The target was an acylphosphatase from an unclassified member of the candidate division Zixibacteria.

Target sequence: MSIVGAVINVRGVVQGVGYRFWCLRRASALPIGGYVANLYDGSVEVAVEGDRGVVESFIKELKVGPSYASVTDVRVNWYDRLKGYKDFRIENKD

Starting binder sequence: SNLIVEAEGFTFSAEEIRERMRVPKEEMELSHLPLPNGEVVPLSEDAIRNFTDEQLRQIAILLA

Structure prediction before any mutation:
Amino acid sequence: MSIVGAVINVRGVVQGVGYRFWCLRRASALPIGGYVANLYDGSVEVAVEGDRGVVESFIKELKVGPSYASVTDVRVNWYDRLKGYKDFRIENKD
Amino acid sequence: SNLIVEAEGFTFSAEEIRERMRVPKEEMELSHLPLPNGEVVPLSEDAIRNFTDEQLRQIAILLA
């Protein structure tokens, strides 16, 4: 078992549709840490650290999103040097 | 009657908020919705029709 980290950029109709709140609820049920934030370009950024299988499953959920979202692209950037997130939070990018 | 609410630069009419609360969310089958202010509201049609202005503002925060 290995602990991995990823930064994910989610594109589409993903702001103003409850995506960050949905993301927080899903992540809080999993043994993962990280954040979700609205970016000024209209995309959503998600950071996640946890067991590889759990993180991969979470990314699959991000591709679906909540019912009012229309996810058109998900870009995953894996990293090895863990940040050590202790929980999962909604963050502001200002 | 034509209330417009705003959260994080997004605007919603009361009508939009009510309609979004009527559609089941496949990620959660909720009978009740916890609001950011700590209030918990039911998602029955009667309750949705009667959301107060404050409840609508709270829901807009969740929708941003």

All structures and effects on binding described here were computed predictions, presumably reasonable but never measured.

In the first design, E8S/L62A/A64L was expected to lower affinity relative to the starting binder, which served as the reference. In that reference, binder Glu8 formed a salt bridge with target Arg20, Leu62 rested against target Phe21, and Ala64 made a backbone hydrogen bond with target Gly16. The mutations removed a charge, trimmed a hydrophobic side chain and enlarged the terminal residue. The variant could not be placed reliably on the target, and no single mutation could be blamed.

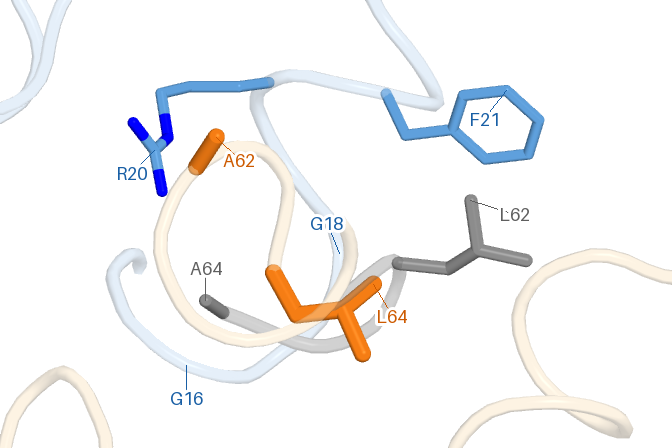
A64L and L62A near target Gly16, Gly18, Arg20 and Phe21, with old side chains in gray, new ones in orange and target residues in blue. These views use one predicted model apiece and draw its polar contacts as dashes; only those that persist from model to model count as bonds in the text.

With E27K, the binder likely ranked alongside the reference. Glu27, in the binder's first helix, had lain against target Pro66 and hydrogen-bonded through its backbone to target Arg26, whereas the lysine only grazed target Ser67. Tolerance of a charge reversal suggested that the glutamate contributed little in this pose. The mutation was not kept.

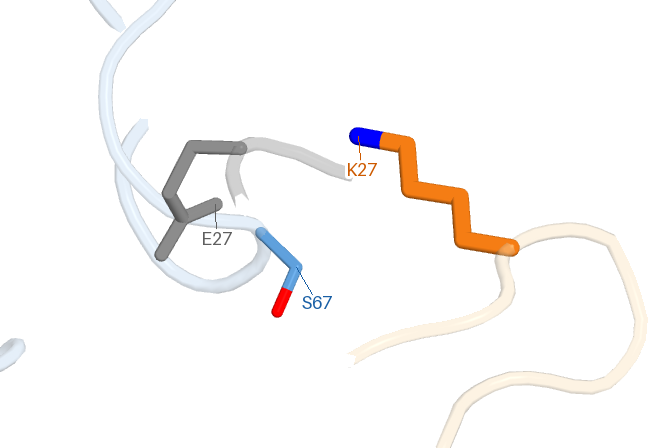
E27K beside target Ser67, with the old binder laid onto the new pose.

For F10Q/E19M/M28D, predicted binding got worse. Phe10, on the binder's second strand, had covered target Gln15 and Gly16. In its first helix, Met28 had leaned on target Arg25, while Glu19 scarcely reached target Tyr68. No dependable pose emerged, but replacing hydrophobic contact residues with polar ones was a plausible cause.

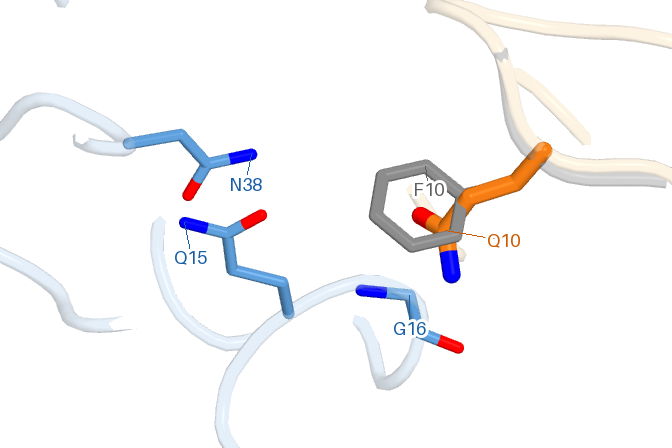
F10Q near target Gln15, Gly16 and Asn38, with the variant laid onto the earlier design's pose.

F10K alone was expected to reduce affinity for the target. The variant's placement was uncertain, so the lysine's contacts could not be assessed. Because glycine has no side chain, the target loop at Gln15 and Gly16 offers exposed backbone, which an aromatic ring probably covered better than a flexible, charged chain.

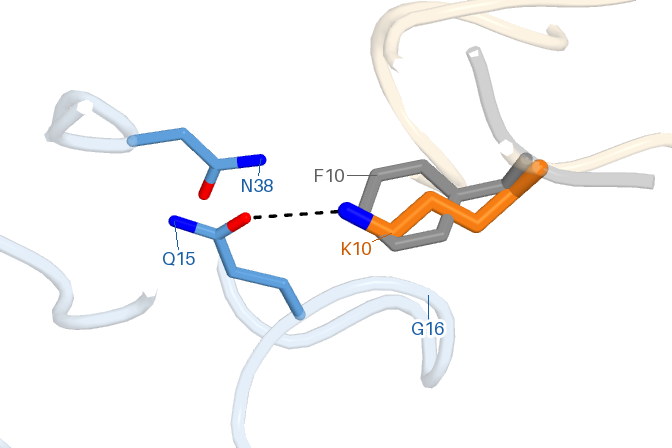
F10K with target Gln15, Gly16 and Asn38.

Carrying E8K/E27P/L63Y, the binder was predicted to rank about level with the reference. Lys8 put a positive charge near target Arg20, the glutamate's former partner, but found a salt bridge with target Asp94. Pro27 kept no steady contact. In the binder's third helix, Tyr63 still hydrogen-bonded to the backbone of target Val17 and Gly18, as the leucine had, and now also packed against them and target Phe21. The backbone of binder Leu62 gained a hydrogen bond to target Arg20. Gains and losses may have cancelled, and the reference was unchanged.

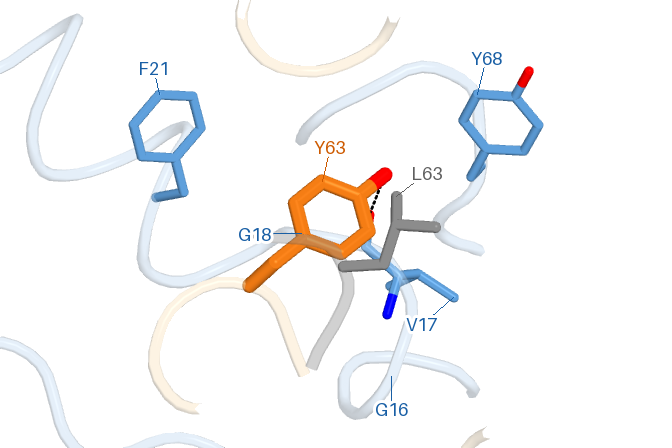
L63Y among target Gly16, Val17, Gly18, Phe21 and Tyr68.

In the case of E27D, modelled binding stayed about where it was. The shorter aspartate preserved the backbone hydrogen bond to target Arg26 and added a hydrogen bond to target Trp22, but it left Pro66 and approached the like charge of Glu61 on the target. The exchange appeared roughly even and was not carried forward.

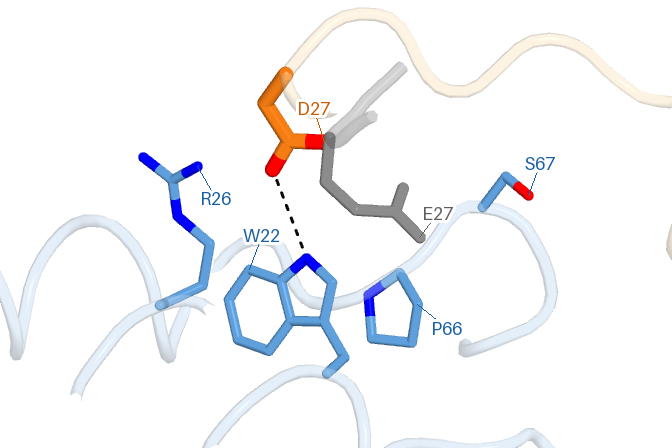
E27D with target Trp22, Arg26, Pro66 and Ser67.

A64H was expected to lower affinity sharply. The binder's terminal alanine had bonded backbone to backbone with target Gly16, and with histidine no trustworthy complex was obtained. Histidine has the same backbone groups, so a likely explanation was that its ring did not fit where the main chains had to meet.

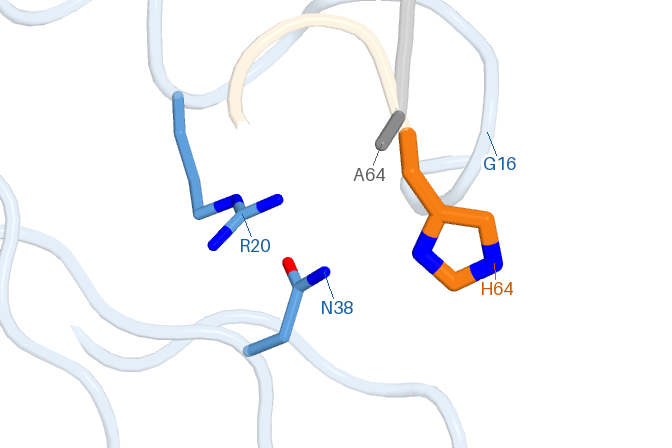
A64H near target Gly16, Arg20 and Asn38.

With F10Y/F12T/E27F, the binder likely ranked below the reference. Position 10 stayed aromatic, but its strand neighbour Phe12 lost the ring that had lain against target Gly16, and a bulky hydrophobe replaced Glu27 beside target Pro66. Without a reliable pose, the contacts could not show which change mattered.

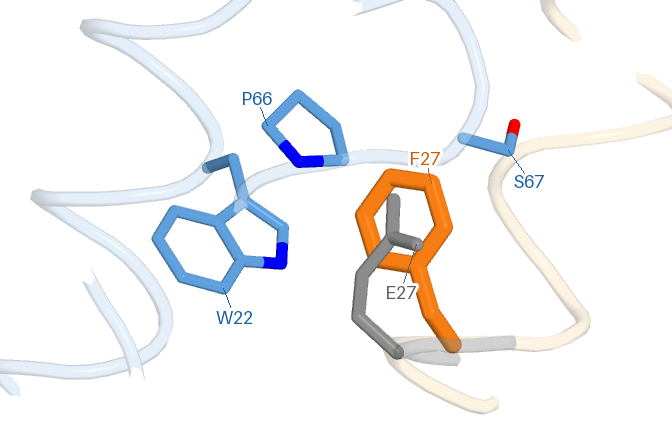
E27F with target Trp22, Pro66 and Ser67.

When it came to F12L/E19R/E26R, predicted binding became far worse. Binder Glu19 had only brushed target Tyr68 and Glu26 had no lasting contact, leaving Phe12, against target Gly16, as the clearest interface residue affected. Loss of its ring may have contributed, as may added positive charge facing an arginine-rich site, but the variant's position was unresolved.

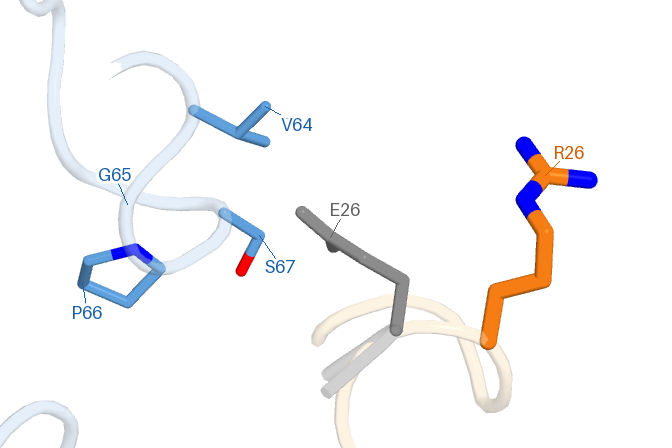
E26R near target Val64, Gly65, Pro66 and Ser67, with the variant laid onto the earlier design's pose.

F10P/F12R/E26P was expected to weaken affinity greatly. Both binder rings that had covered target Gly16 were removed, and prolines entered a strand and a helix, where their rigid backbone and missing amide hydrogen are often disruptive. No credible pose was found, and damage to either the interface or the fold could have been responsible.

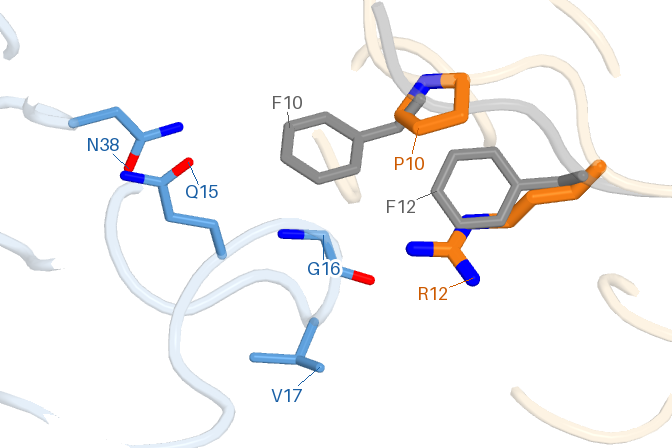
F10P and F12R near target Gln15, Gly16, Val17 and Asn38, with the variant laid onto the earlier design's pose.

With E19D/P24G/E26G, the binder likely ranked far above the reference. The mutated residues, all in the first helix, did not explain this directly: position 19 still only grazed target Tyr68, and positions 24 and 26 had no steady contact before or after. Binder Met28, however, now also packed against target Phe21 and Trp22. The glycines may have let the helix settle so that the methionine reached this aromatic patch, although no mutation was tested alone. This design became the reference.

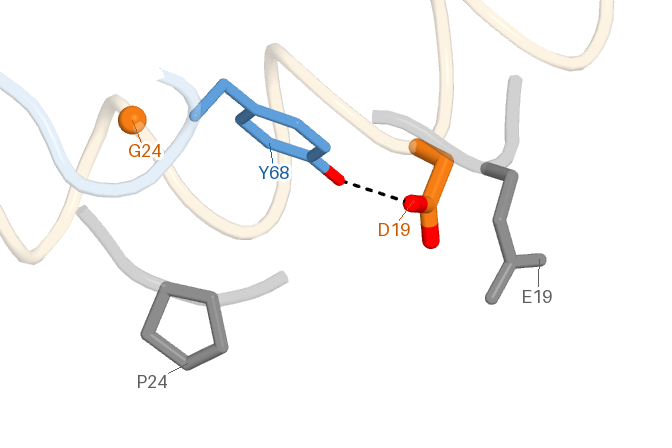
E19D and P24G with target Tyr68.

For E27I, computed binding fell far below that of the new reference. There, binder Glu27 lay against target Pro66 and Ser67 and hydrogen-bonded to both the backbone and the side chain of the serine. Isoleucine, whose side chain cannot make such bonds, hardly reached Ser67. A position that had tolerated lysine and aspartate in the starting binder had apparently become important once the glutamate engaged this loop.

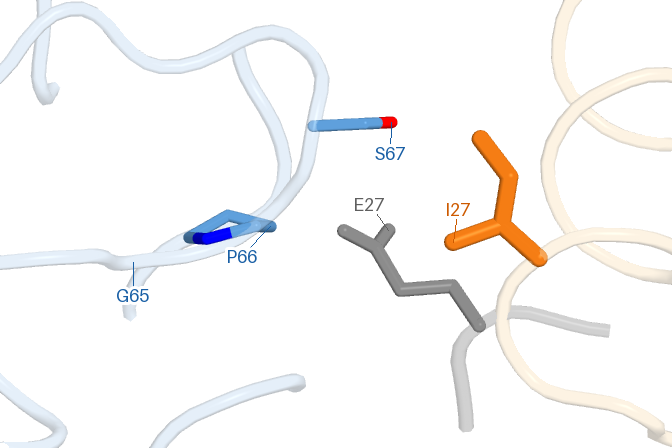
E27I beside target Gly65, Pro66 and Ser67.

E8A/E27S/A64E was expected to cause a large loss of affinity. It removed the binder carboxylate paired with target Arg20 and shortened the side chain that reached target Ser67. It also put a larger, charged residue at the terminus, where the Ala64 backbone had bonded to target Gly16 and Asn38. Any of these could have mattered, and the complex was too uncertain to distinguish them.

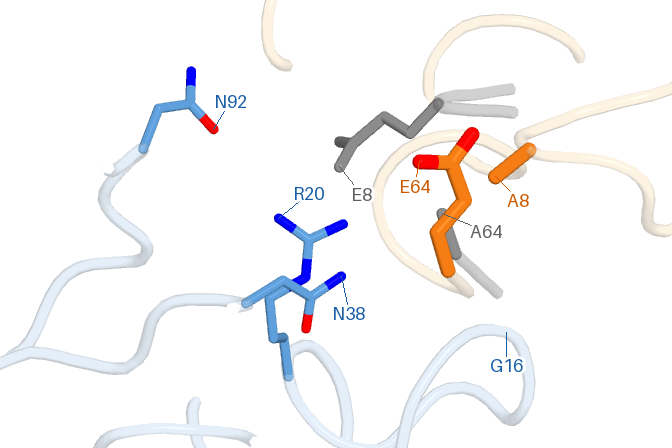
A64E and E8A with target Gly16, Arg20, Asn38 and Asn92.

With F12M, the binder likely fell below the reference. Phe12 had rested on target Gly16, whereas the methionine held no stable contact. Hydrophobicity alone thus seemed insufficient, and a need for a flat ring would also fit the poorer designs that included threonine, leucine or arginine here.

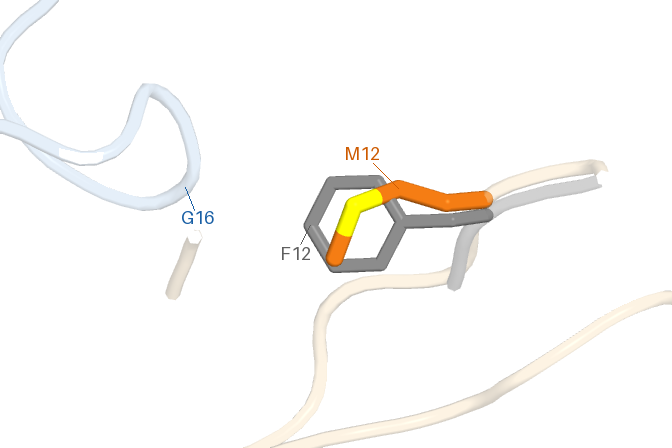
F12M next to target Gly16.

In the case of S44T, predicted binding got better. Neither residue at this binder loop position made steady contact with the target, and the only interface change was that binder Glu27 lost its hydrogen bond to the side chain of target Ser67. The contacts therefore did not explain the gain. The mutation was carried into the reference.

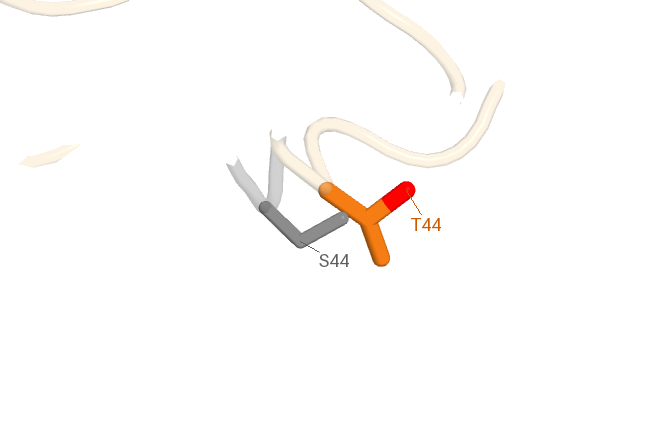
S44T, with no target residue close enough to be drawn.

E8V was expected to lower affinity severely. Valine in this binder loop abolished the salt bridge to target Arg20 and made no lasting contact in its place. As a single mutation, it gave the clearest evidence for the glutamate's value. Lysine had been tolerated earlier, but it had found another ionic partner and had come with other mutations.

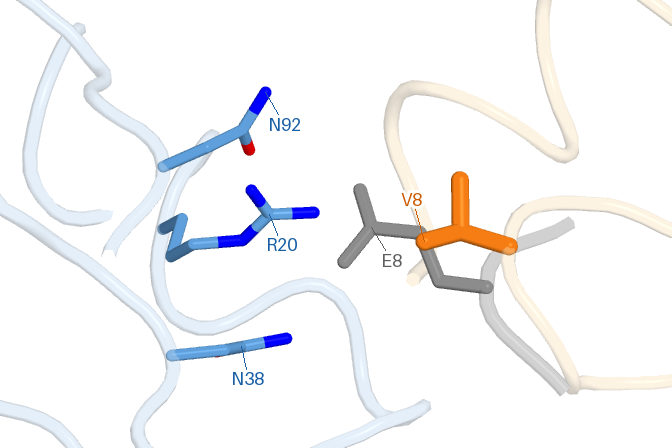
E8V near target Arg20, Asn38 and Asn92.

Carrying M28I/L30W/L63N, the binder likely ranked far below the reference. Met28 had spanned target Phe21, Trp22 and Arg25, whereas the branched isoleucine only skimmed target Arg25 and Arg26. In the following binder loop, Trp30 kept the leucine's contact with target Arg25 but not with Phe21. Binder Glu27 regained its hydrogen bond to target Ser67 while leaving Pro66. Since Asn63 preserved the backbone bonds to target Val17 and Gly18, lost packing on the target's aromatic patch seemed the likelier cause.

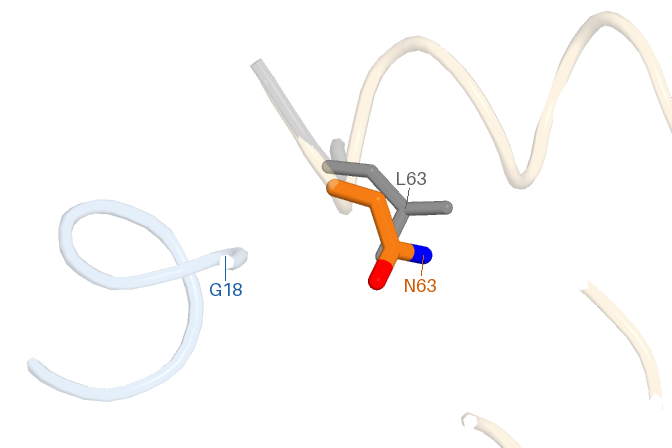
L63N beside target Gly18.

When it came to F10Y/H32D/L63Y, modelled binding improved. Tyr10 retained the ring's contact with target Gln15 and Gly16 and added a hydrogen bond to Gln15. Tyr63 kept the backbone bonds to target Val17 and Gly18 while gaining packing against target Gly18 and Phe21. Position 32, on the binder's third strand, had no steady contact as either residue. The tyrosines plausibly helped by adding interactions while preserving existing ones, though neither was isolated and each had appeared in a design that brought no gain. All three mutations entered the reference.

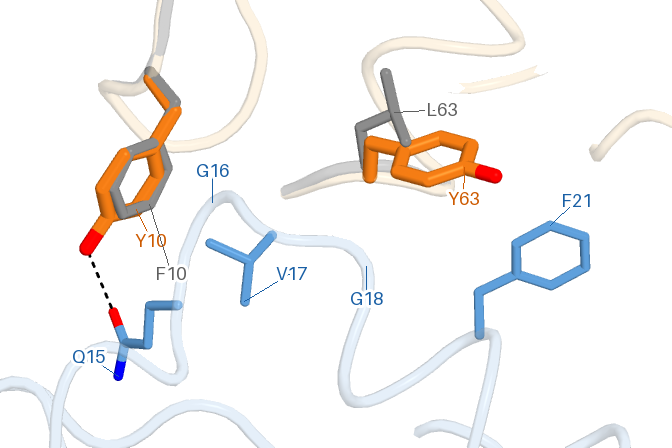
L63Y and F10Y with target Gln15, Gly16, Val17, Gly18 and Phe21.

Y10N/V23E/M28Y was expected to reduce affinity greatly. Asn10 still met target Gly16 but lost the tyrosine's interactions with Gln15. Tyr28 touched only target Trp22, giving up the methionine's contacts with Phe21 and Arg25, and binder Tyr63 exchanged target Phe21 for Val17. Glu23 kept the valine's packing against target Tyr68 and added a hydrogen bond to it, while binder Glu27 gained one to target Ser67. These polar gains apparently could not offset the lost packing, and the mutations were discarded.

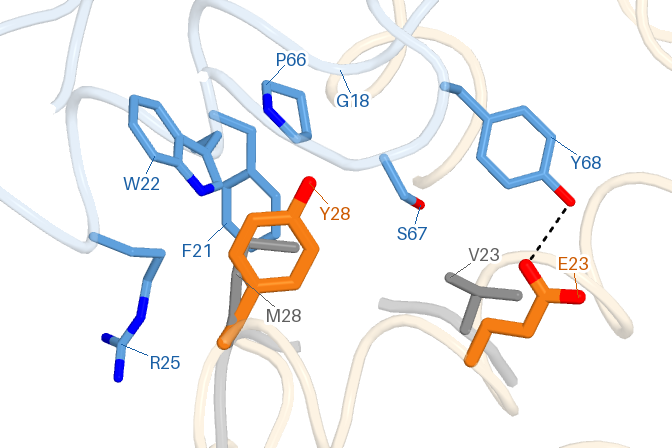
M28Y and V23E with target Gly18, Phe21, Trp22, Arg25, Pro66, Ser67 and Tyr68.

The best design overall therefore carried F10Y/E19D/P24G/E26G/H32D/S44T/L63Y. It was predicted to bind far better than the starting binder, and its interface was modelled with confidence.

Final binder sequence: SNLIVEAEGYTFSAEEIRDRMRVGKGEMELSDLPLPNGEVVPLTEDAIRNFTDEQLRQIAILYA

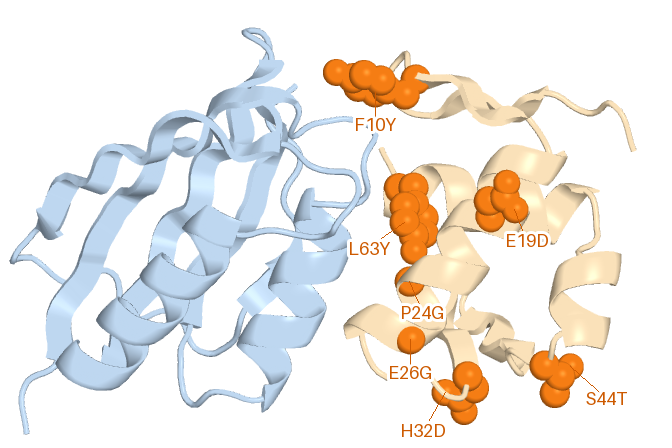
The whole final complex, with the target in pale blue, the binder in pale orange and side chains that differ from the start as orange spheres.

Taken together, the predictions favored a binder that enclosed the target loop from Gln15 to Gly18 with aromatic rings and backbone hydrogen bonds. On the binder, this meant tyrosine at positions 10 and 63, phenylalanine at 12 and a small alanine at 64, with Glu8 paired to target Arg20. Binder Arg20, which was never varied, also bonded to the backbone of this loop and joined binder Val23 against target Tyr68. The target's helical surface at Phe21, Trp22 and Arg25 was best matched by a flexible methionine at binder position 28, supported by Leu30, Leu33 and Leu62. Once the binder carried Asp19, Gly24 and Gly26, its Glu27 was favored against target Pro66 and Ser67.

The predictions argued against removing the rings at binder positions 10 and 12, enlarging residue 64, leaving position 8 uncharged or making position 27 hydrophobic. They also disfavored designs that gave up packing around target Phe21, even when new hydrogen bonds formed elsewhere.